Designing a nanobody against SepF

Our target is the cell division protein SepF from a Candidatus Aenigmatarchaeota archaeon, and the sequence used may be just one domain of it.

Target sequence: MGIFDVFKGKKSSEDSVEFPEEEKTKERMHIRIESIGGLGDVERVASYVKQGNIILIKVKDLQKNDVGLFQTCLQKMKRLTTQFNWDMVALPEGYVLVTPSFARIERPEE

The binder is a nanobody, numbered sequentially along its chain rather than by an antibody scheme.

Starting sequence: DVQLQASGGGSVQAGGSLRLSCVASQNVVRDYIMGWYRQVPGSQRERVALIFGDFINYAGSVEGRFTISRDNAKNSIYLQMNNLKPEDSAVYYCRASLGGDYWGQGTQVTVSS

A model of the two together, with the target as the first chain:
Amino acid sequence: MGIFDVFKGKKSSEDSVEFPEEEKTKERMHIRIESIGGLGDVERVASYVKQGNIILIKVKDLQKNDVGLFQTCLQKMKRLTTQFNWDMVALPEGYVLVTPSFARIERPEE
Amino acid sequence: DVQLQASGGGSVQAGGSLRLSCVASQNVVRDYIMGWYRQVPGSQRERVALIFGDFINYAGSVEGRFTISRDNAKNSIYLQMNNLKPEDSAVYYCRASLGGDYWGQGTQVTVSS
Repeated sequence: MGIFDVFKGKKSSEDSVEFPEEEKTKERMHIRIESIGGLGDVERVASYVKQGNIILIKVKDLQKNDVGLFQTCLQKMKRLTTQFNWDMVALPEGYVLVTPSFARIERPEE
Repeated sequence: DVQLQASGGGSVQAGGSLRLSCVASQNVVRDYIMGWYRQVPGSQRERVALIFGDFINYAGSVEGRFTISRDNAKNSIYLQMNNLKPEDSAVYYCRASLGGDYWGQGTQVTVSS
């Protein structure tokens, strides 16, 4: 019965393959909290979304300080979401959520 | 492509009340910046009230007297106008803006002293 591919043992490491720890090799996706005070901030936030970040935008202060600029900034952000196939939704407490194309924001039914 | 129909205008004496309604032909009221604007002939339209998510904004001249609200199920917004003054006389327009920019045709409000 000389089947000993005895040399296979050198690394019978079936064990040496290791373990598992876990999945720490994958970087976490980032969710950024940002504020917008003008059109330059829209471009900055858009660059973060292009990098694959989910962005939570606080718009309450902009709306109080300059409602016209608030509208212009949100309209520009919405055009970018259409252009790049992102998603965008208003949230309670004066926030807007923007997600990159791999994430879809599910709305409650109704 | 979105049609907005404003209604509820009319004549009222100072101190009176009116309620304006605006119905949208598509489901935009939930997600758009919705608002009421008014215009006296010869002037630019001025913002009266806006609603977006939970945020509501009023022009200072109407704060405390006017209340904007919405009903997502009816795809409508409203403007309750109390304690009306002659300077509130104008054509009132509703607006839906965010994914587009759409205006209603307006409804006249006339407040006599």

The site on SepF spans a helical face from Gln63 to Lys78, strand residues including Ala90, Pro92 and Val96, and loop residues such as Glu93 and Arg107. Every structure here is a model, and every binding outcome is a prediction drawn from those models.

At the start, the binder's CDR1 sets Arg30 and Asp31 against target Arg107, and Ile33 against the helix. CDR2 supplies Phe52, which sits among target Phe70, Leu74, Ala90 and Val96. Framework Tyr37 hydrogen-bonds to target Gln71, and CDR3 reaches the helix through Leu98. Each trial mutates the running best, initially this design.

The first trial makes Asp54→His in CDR2, and the modelled interface deteriorates sharply. The aspartate rests against target Pro92, close to the like charge of Glu93. Removing that charge might seem helpful, yet the histidine variant cannot be placed reliably. The original contacts do not explain why.

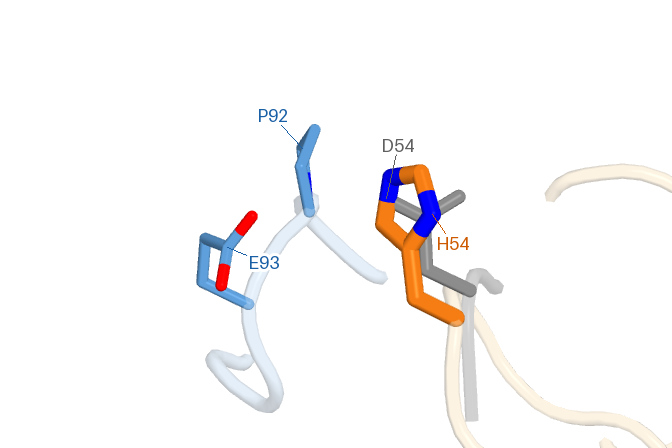
Asp54→His near target Pro92 and Glu93, with the old side chain gray, the new one orange and target residues blue. Dashes in these pictures mark polar contacts in a single prediction; only those that persist from model to model count as bonds in the text.

Trial two pairs Val28→Ile in CDR1 with Ser97→Thr in CDR3, leaving the modelled interface essentially unchanged. Neither residue at position 28 holds a steady contact with SepF. Ser97 only grazes target Gln71 and Gln75, whereas threonine hydrogen-bonds to Gln75. That bond brings no net gain, so we keep the starting design.

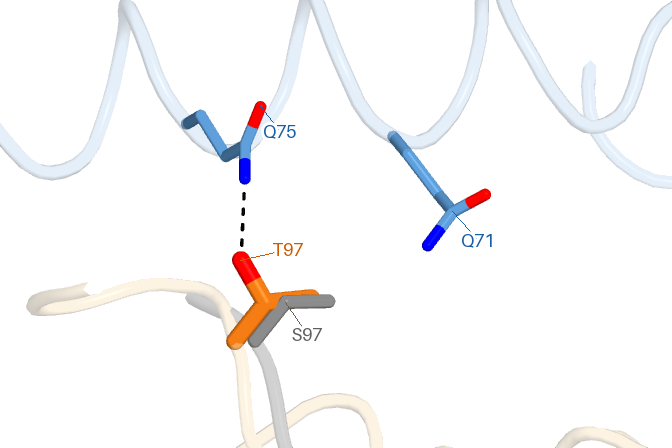
Ser97→Thr beside target Gln71 and Gln75.

With Gly99→Tyr in CDR3, trial three sees a large deterioration. The glycine just brushes target Lys78, and the tyrosine variant has no dependable binding position. The ring may lack room, or the loop may need glycine's flexibility.

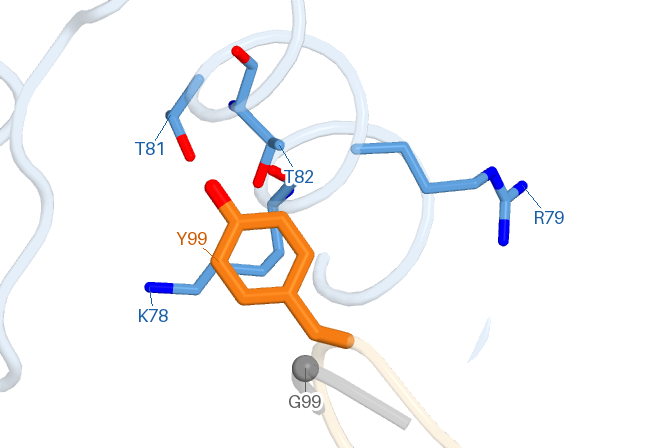
Gly99→Tyr, laid onto the earlier design's pose, with target Lys78, Arg79, Thr81 and Thr82.

Trial four makes Asp31→Glu in CDR1, and the modelled interface improves. Both acids form a salt bridge with target Arg107, but glutamate's extra carbon may allow a more comfortable geometry. Binder Arg30 also stops pressing against Arg107, perhaps easing repulsion, while Ile33 loses touch with target Leu74.

This becomes the running best. In its model, binder Arg30 pairs with target Glu110, and Asp54 hydrogen-bonds to the backbone of target Glu93.

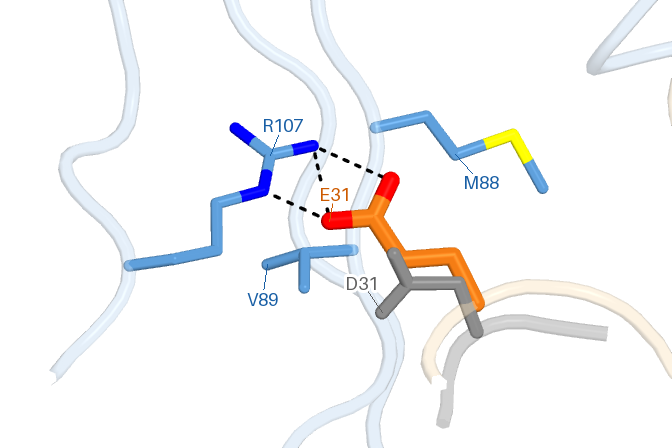
Asp31→Glu with target Met88, Val89 and Arg107.

Next come Glu31→Gln and Ser97→His, which together make the modelled interface much worse. Glutamine lies against target Val89 and bonds to the backbone of Ala90, while histidine bonds to target Gln71. These additions come with the loss of the salt bridge to Arg107 and of binder Arg30's packing against Glu110. The missing charge is a plausible cause, although histidine may share the blame.

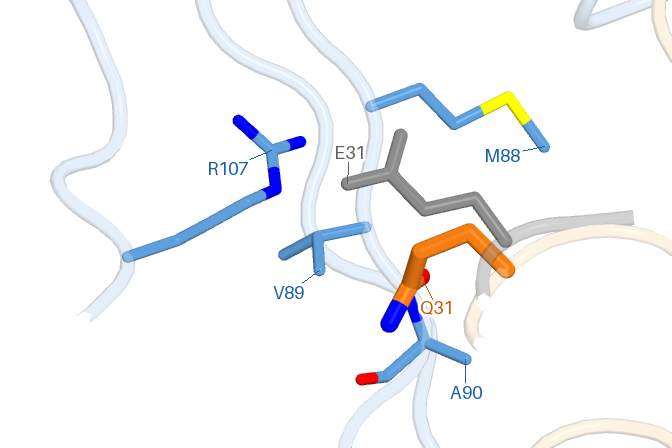
Glu31→Gln with target Met88, Val89, Ala90 and Arg107.

In trial six, Asp54→Glu with Leu98→Ile brings a steep deterioration, and the model settles on no clear complex. A longer acid could disturb the backbone bond to target Glu93. Isoleucine branches closer to the main chain and may fit poorly where leucine meets target Leu74, Lys78 and Met88. We cannot separate these effects.

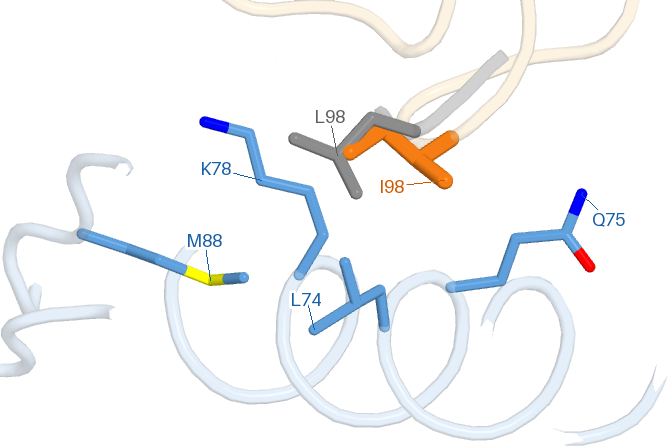
Leu98→Ile with target Leu74, Gln75, Lys78 and Met88.

Trial seven combines Arg95→Asn and Ser97→Asn in CDR3, and the modelled interface deteriorates greatly. Both original residues only skim target Gln71 and Gln75, yet the variant's placement becomes uncertain. Such light contacts do not account for the outcome.

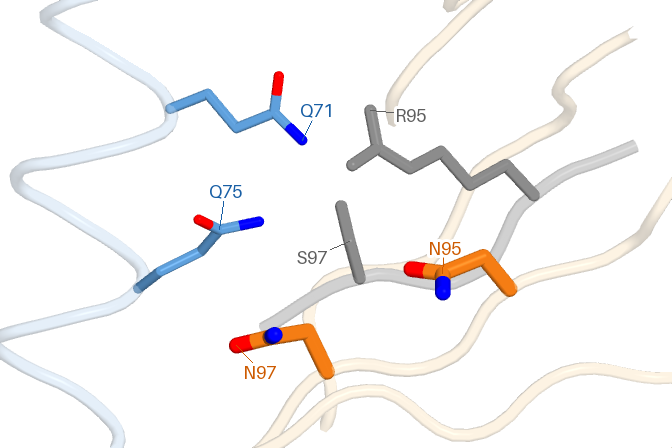
Arg95→Asn and Ser97→Asn near target Gln71 and Gln75.

Asp54→Phe, in trial eight, also causes a large deterioration. The ring lies against target Leu91 and Pro92, but cannot make aspartate's bond to the Glu93 backbone. Nearby, binder Phe55 gains contacts, while Phe52 loses target Phe70 and Val96, and Leu50 loses Gln71. Taken with the histidine and glutamate trials, this suggests that a short side chain suits position 54 and helps keep CDR2 seated.

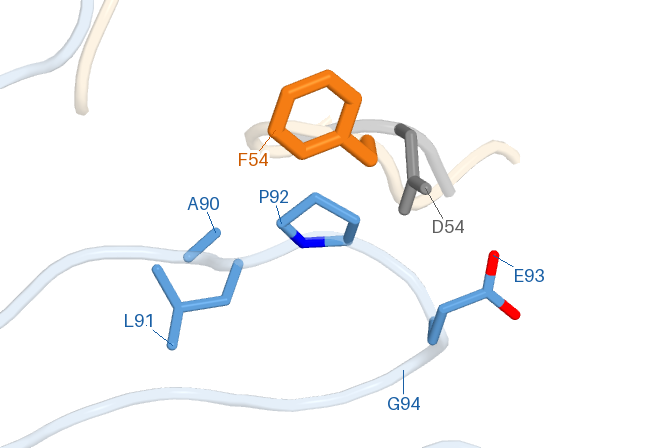
Asp54→Phe beside the target stretch from Ala90 to Gly94.

Trial nine reverses a charge with Glu31→Arg, and the modelled interface deteriorates severely. The salt bridge partner of target Arg107 is now another arginine, and no reliable arrangement emerges. Repulsion is the natural inference, and it fits the poor showing of the design with neutral glutamine here.

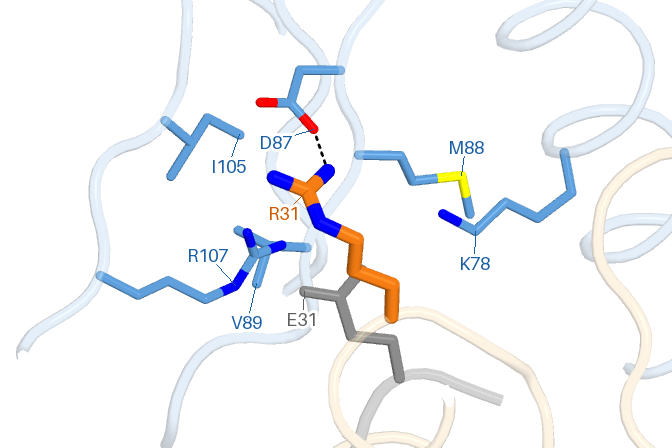
Glu31→Arg with target residues including Lys78, Asp87 and Arg107.

In trial ten, Leu50→Glu in CDR2 leaves the modelled interface far worse. Leucine leans on target Gln71, while the glutamate variant cannot be positioned with confidence. Burying a charge against this part of the helix is probably costly.

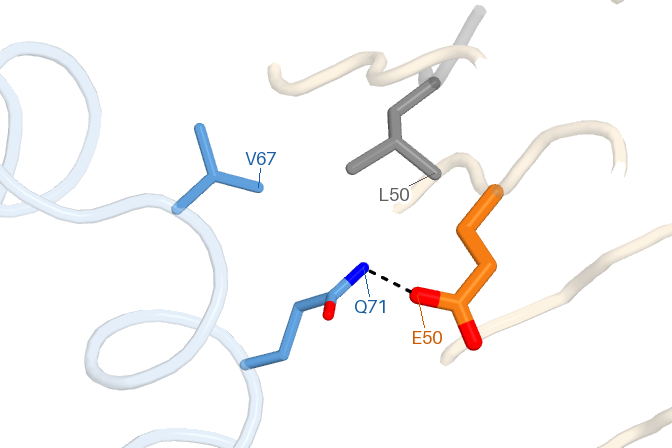
Leu50→Glu near target Val67 and Gln71.

Trial eleven takes Leu50→Thr together with Phe55→Tyr, and the modelled interface deteriorates, though less drastically. The shorter threonine hardly reaches target Val67 and Gln71. Tyrosine keeps phenylalanine's contact with target Gln63 and adds Lys60. Both trials at position 50 are consistent with a need for leucine's nonpolar bulk, but the tyrosine's own effect is unknown.

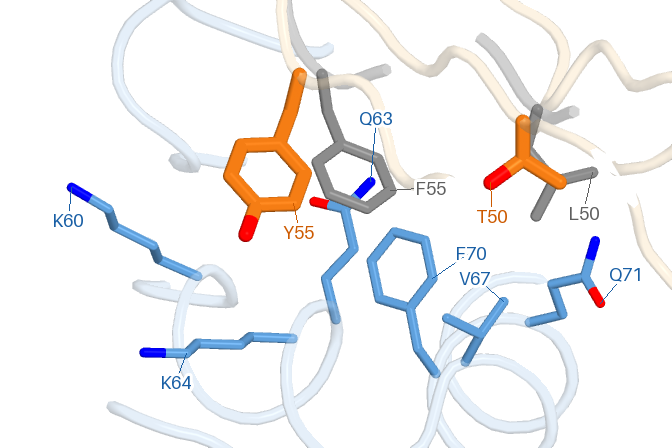
Leu50→Thr and Phe55→Tyr with target residues including Lys60, Gln63, Val67 and Gln71.

A deterioration also follows Arg30→Tyr with Glu31→Asp in trial twelve. Tyrosine settles against target Val89, Arg107 and Pro108, and its backbone bonds to that of Ala90, but arginine's salt bridge with Glu110 is gone. Asp31 still pairs with Arg107. Since aspartate has already fared worse than glutamate here, we cannot pin the result on tyrosine.

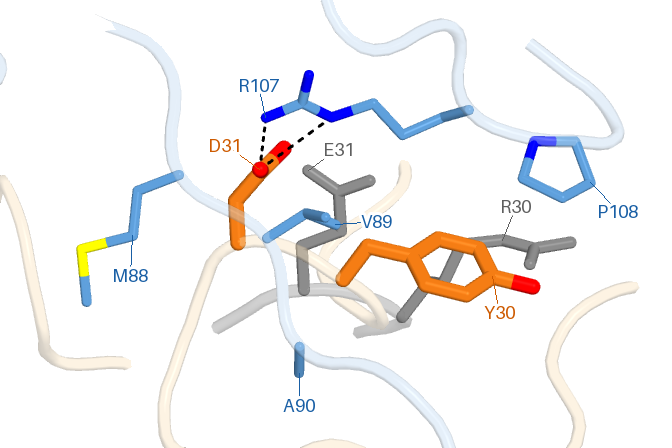
Arg30→Tyr and Glu31→Asp, with the old binder laid onto the new pose, near target Val89, Ala90, Arg107 and Pro108.

Trial thirteen makes Leu98→Ser, and the modelled interface deteriorates markedly. Serine hydrogen-bonds to target Thr82, giving up leucine's packing against Leu74, Lys78 and Met88. The whole binder shifts, and its Phe52 loses target Phe70 and Val96. Leu98 therefore looks like a hydrophobic anchor whose size and shape help position the nanobody.

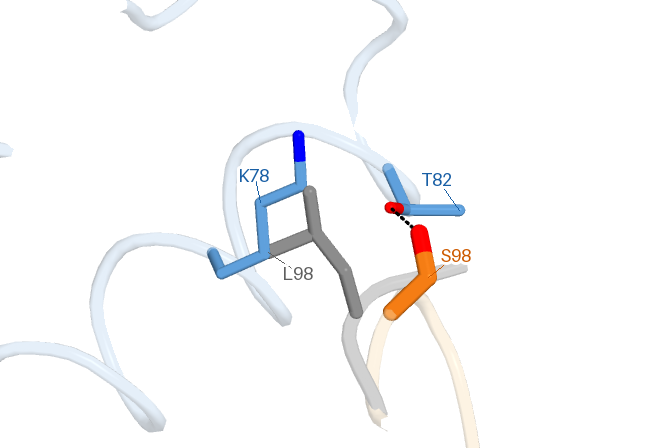
Leu98→Ser, with the old binder laid onto the new pose, beside target Lys78 and Thr82.

For Arg95→Phe in trial fourteen, the deterioration is again large. Arginine makes only glancing contact with target Gln71 and Gln75, yet with phenylalanine the model finds no convincing placement. The contacts offer no explanation. Arg95 might support the shape of CDR3, which would also fit the asparagine trial.

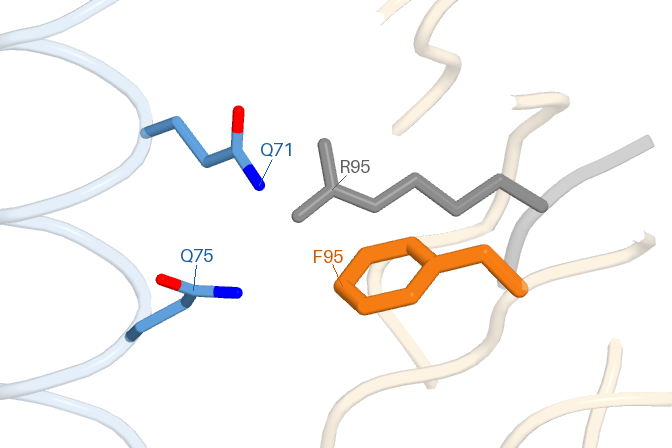
Arg95→Phe near target Gln71 and Gln75.

Trial fifteen introduces Phe52→Gln in CDR2, and the modelled interface deteriorates steeply. The aromatic ring nestles among target Phe70, Leu74, Ala90 and Val96, whereas the glutamine variant has no well-defined binding position. A polar amide is probably a poor substitute in this greasy patch between helix and strands.

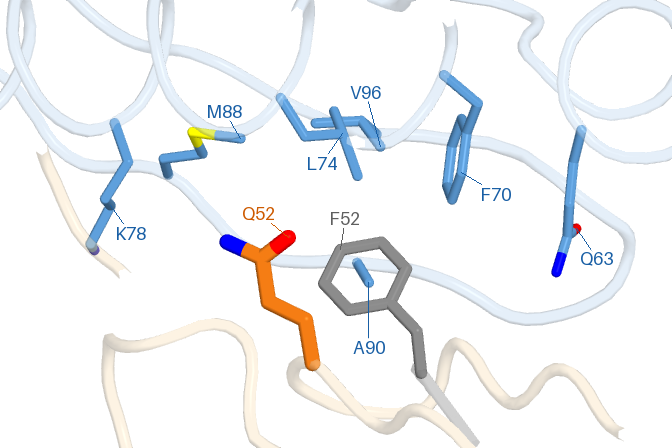
Phe52→Gln with target residues including Phe70, Leu74, Ala90 and Val96.

Trial sixteen combines Tyr32→Asp in CDR1 with Asn57→Trp in CDR2, and the modelled interface improves greatly. Position 32 has no steady target contact before or after. Asn57 scarcely meets target Val67, while tryptophan lays its broad ring against it. Elsewhere, binder Arg47 and Ser97 gain hydrogen bonds to target Gln71, and Phe55 reaches Phe70.

Covering the nonpolar valine is an appealing explanation, but Asp32 could act indirectly, and neither mutation is tested alone. Both join Glu31 in the new running best.

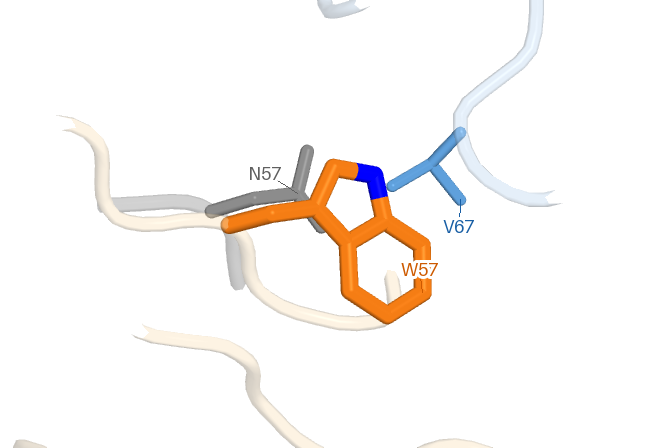
Asn57→Trp beside target Val67.

In trial seventeen, Arg30→Phe and Ser97→Lys make the modelled interface deteriorate substantially. Arg30, which by now hydrogen-bonds to the backbone of target Pro108, gives way to a ring that merely brushes Val89 and Arg107. Lysine rests against target Gln75, but loses Ser97's bond to Gln71 and the backbone hydrogen bond with Gln75. Lost polar contacts at either position could be responsible.

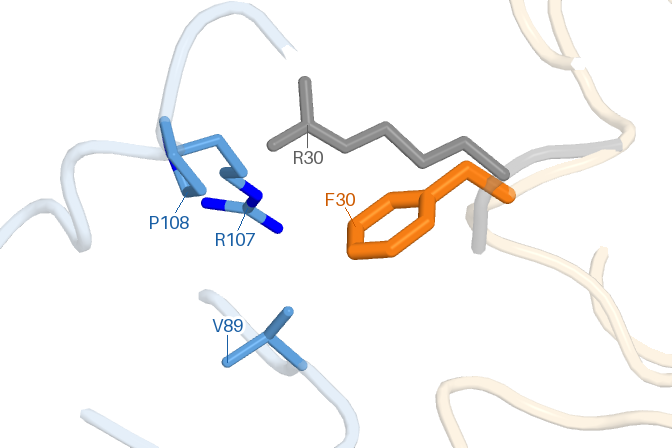
Arg30→Phe near target Val89, Arg107 and Pro108.

The best design overall is that of trial sixteen, carrying Asp31→Glu, Tyr32→Asp and Asn57→Trp. It is predicted to bind far better than the start, and its interface is modelled with confidence.

Final sequence: DVQLQASGGGSVQAGGSLRLSCVASQNVVREDIMGWYRQVPGSQRERVALIFGDFIWYAGSVEGRFTISRDNAKNSIYLQMNNLKPEDSAVYYCRASLGGDYWGQGTQVTVSS

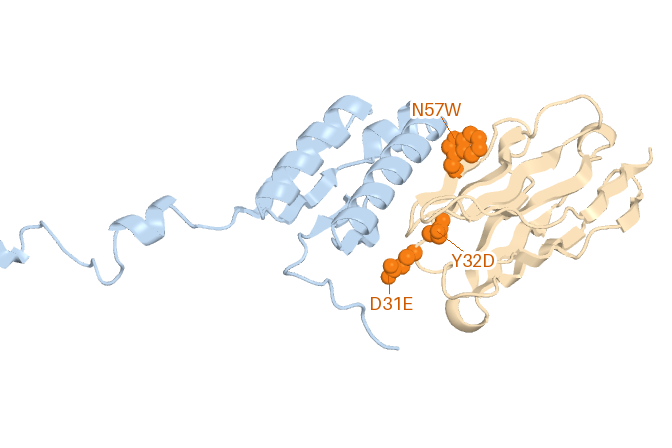
The whole final complex, with the target pale blue, the binder pale orange and side chains that differ from the start as orange spheres.

So what does SepF want from a binder? The predictions favor a hydrophobic core, with binder Phe52 in the patch around target Phe70 and Val96, Leu98 against Leu74 and Lys78, and Leu50 against Gln71. They also favor Trp57 over target Val67, at least alongside Asp32, while Ile33 and Phe55 extend the packing along the helix.

Around that core, the models prefer an acid at binder position 31, ideally glutamate, facing target Arg107, and a short aspartate at 54 beside Pro92 and Glu93. Target Gln71 takes hydrogen bonds from binder Tyr37, Arg47 and Ser97. Arginine at 30 and a small hydroxyl side chain at 97 look preferable, though that evidence comes from paired mutations.

The predictions argue against polar replacements at binder positions 50, 52 and 98, a positive charge at 31, and rings at 54 or 99. They also favor leaving Arg95 in place, however little of the target it touches.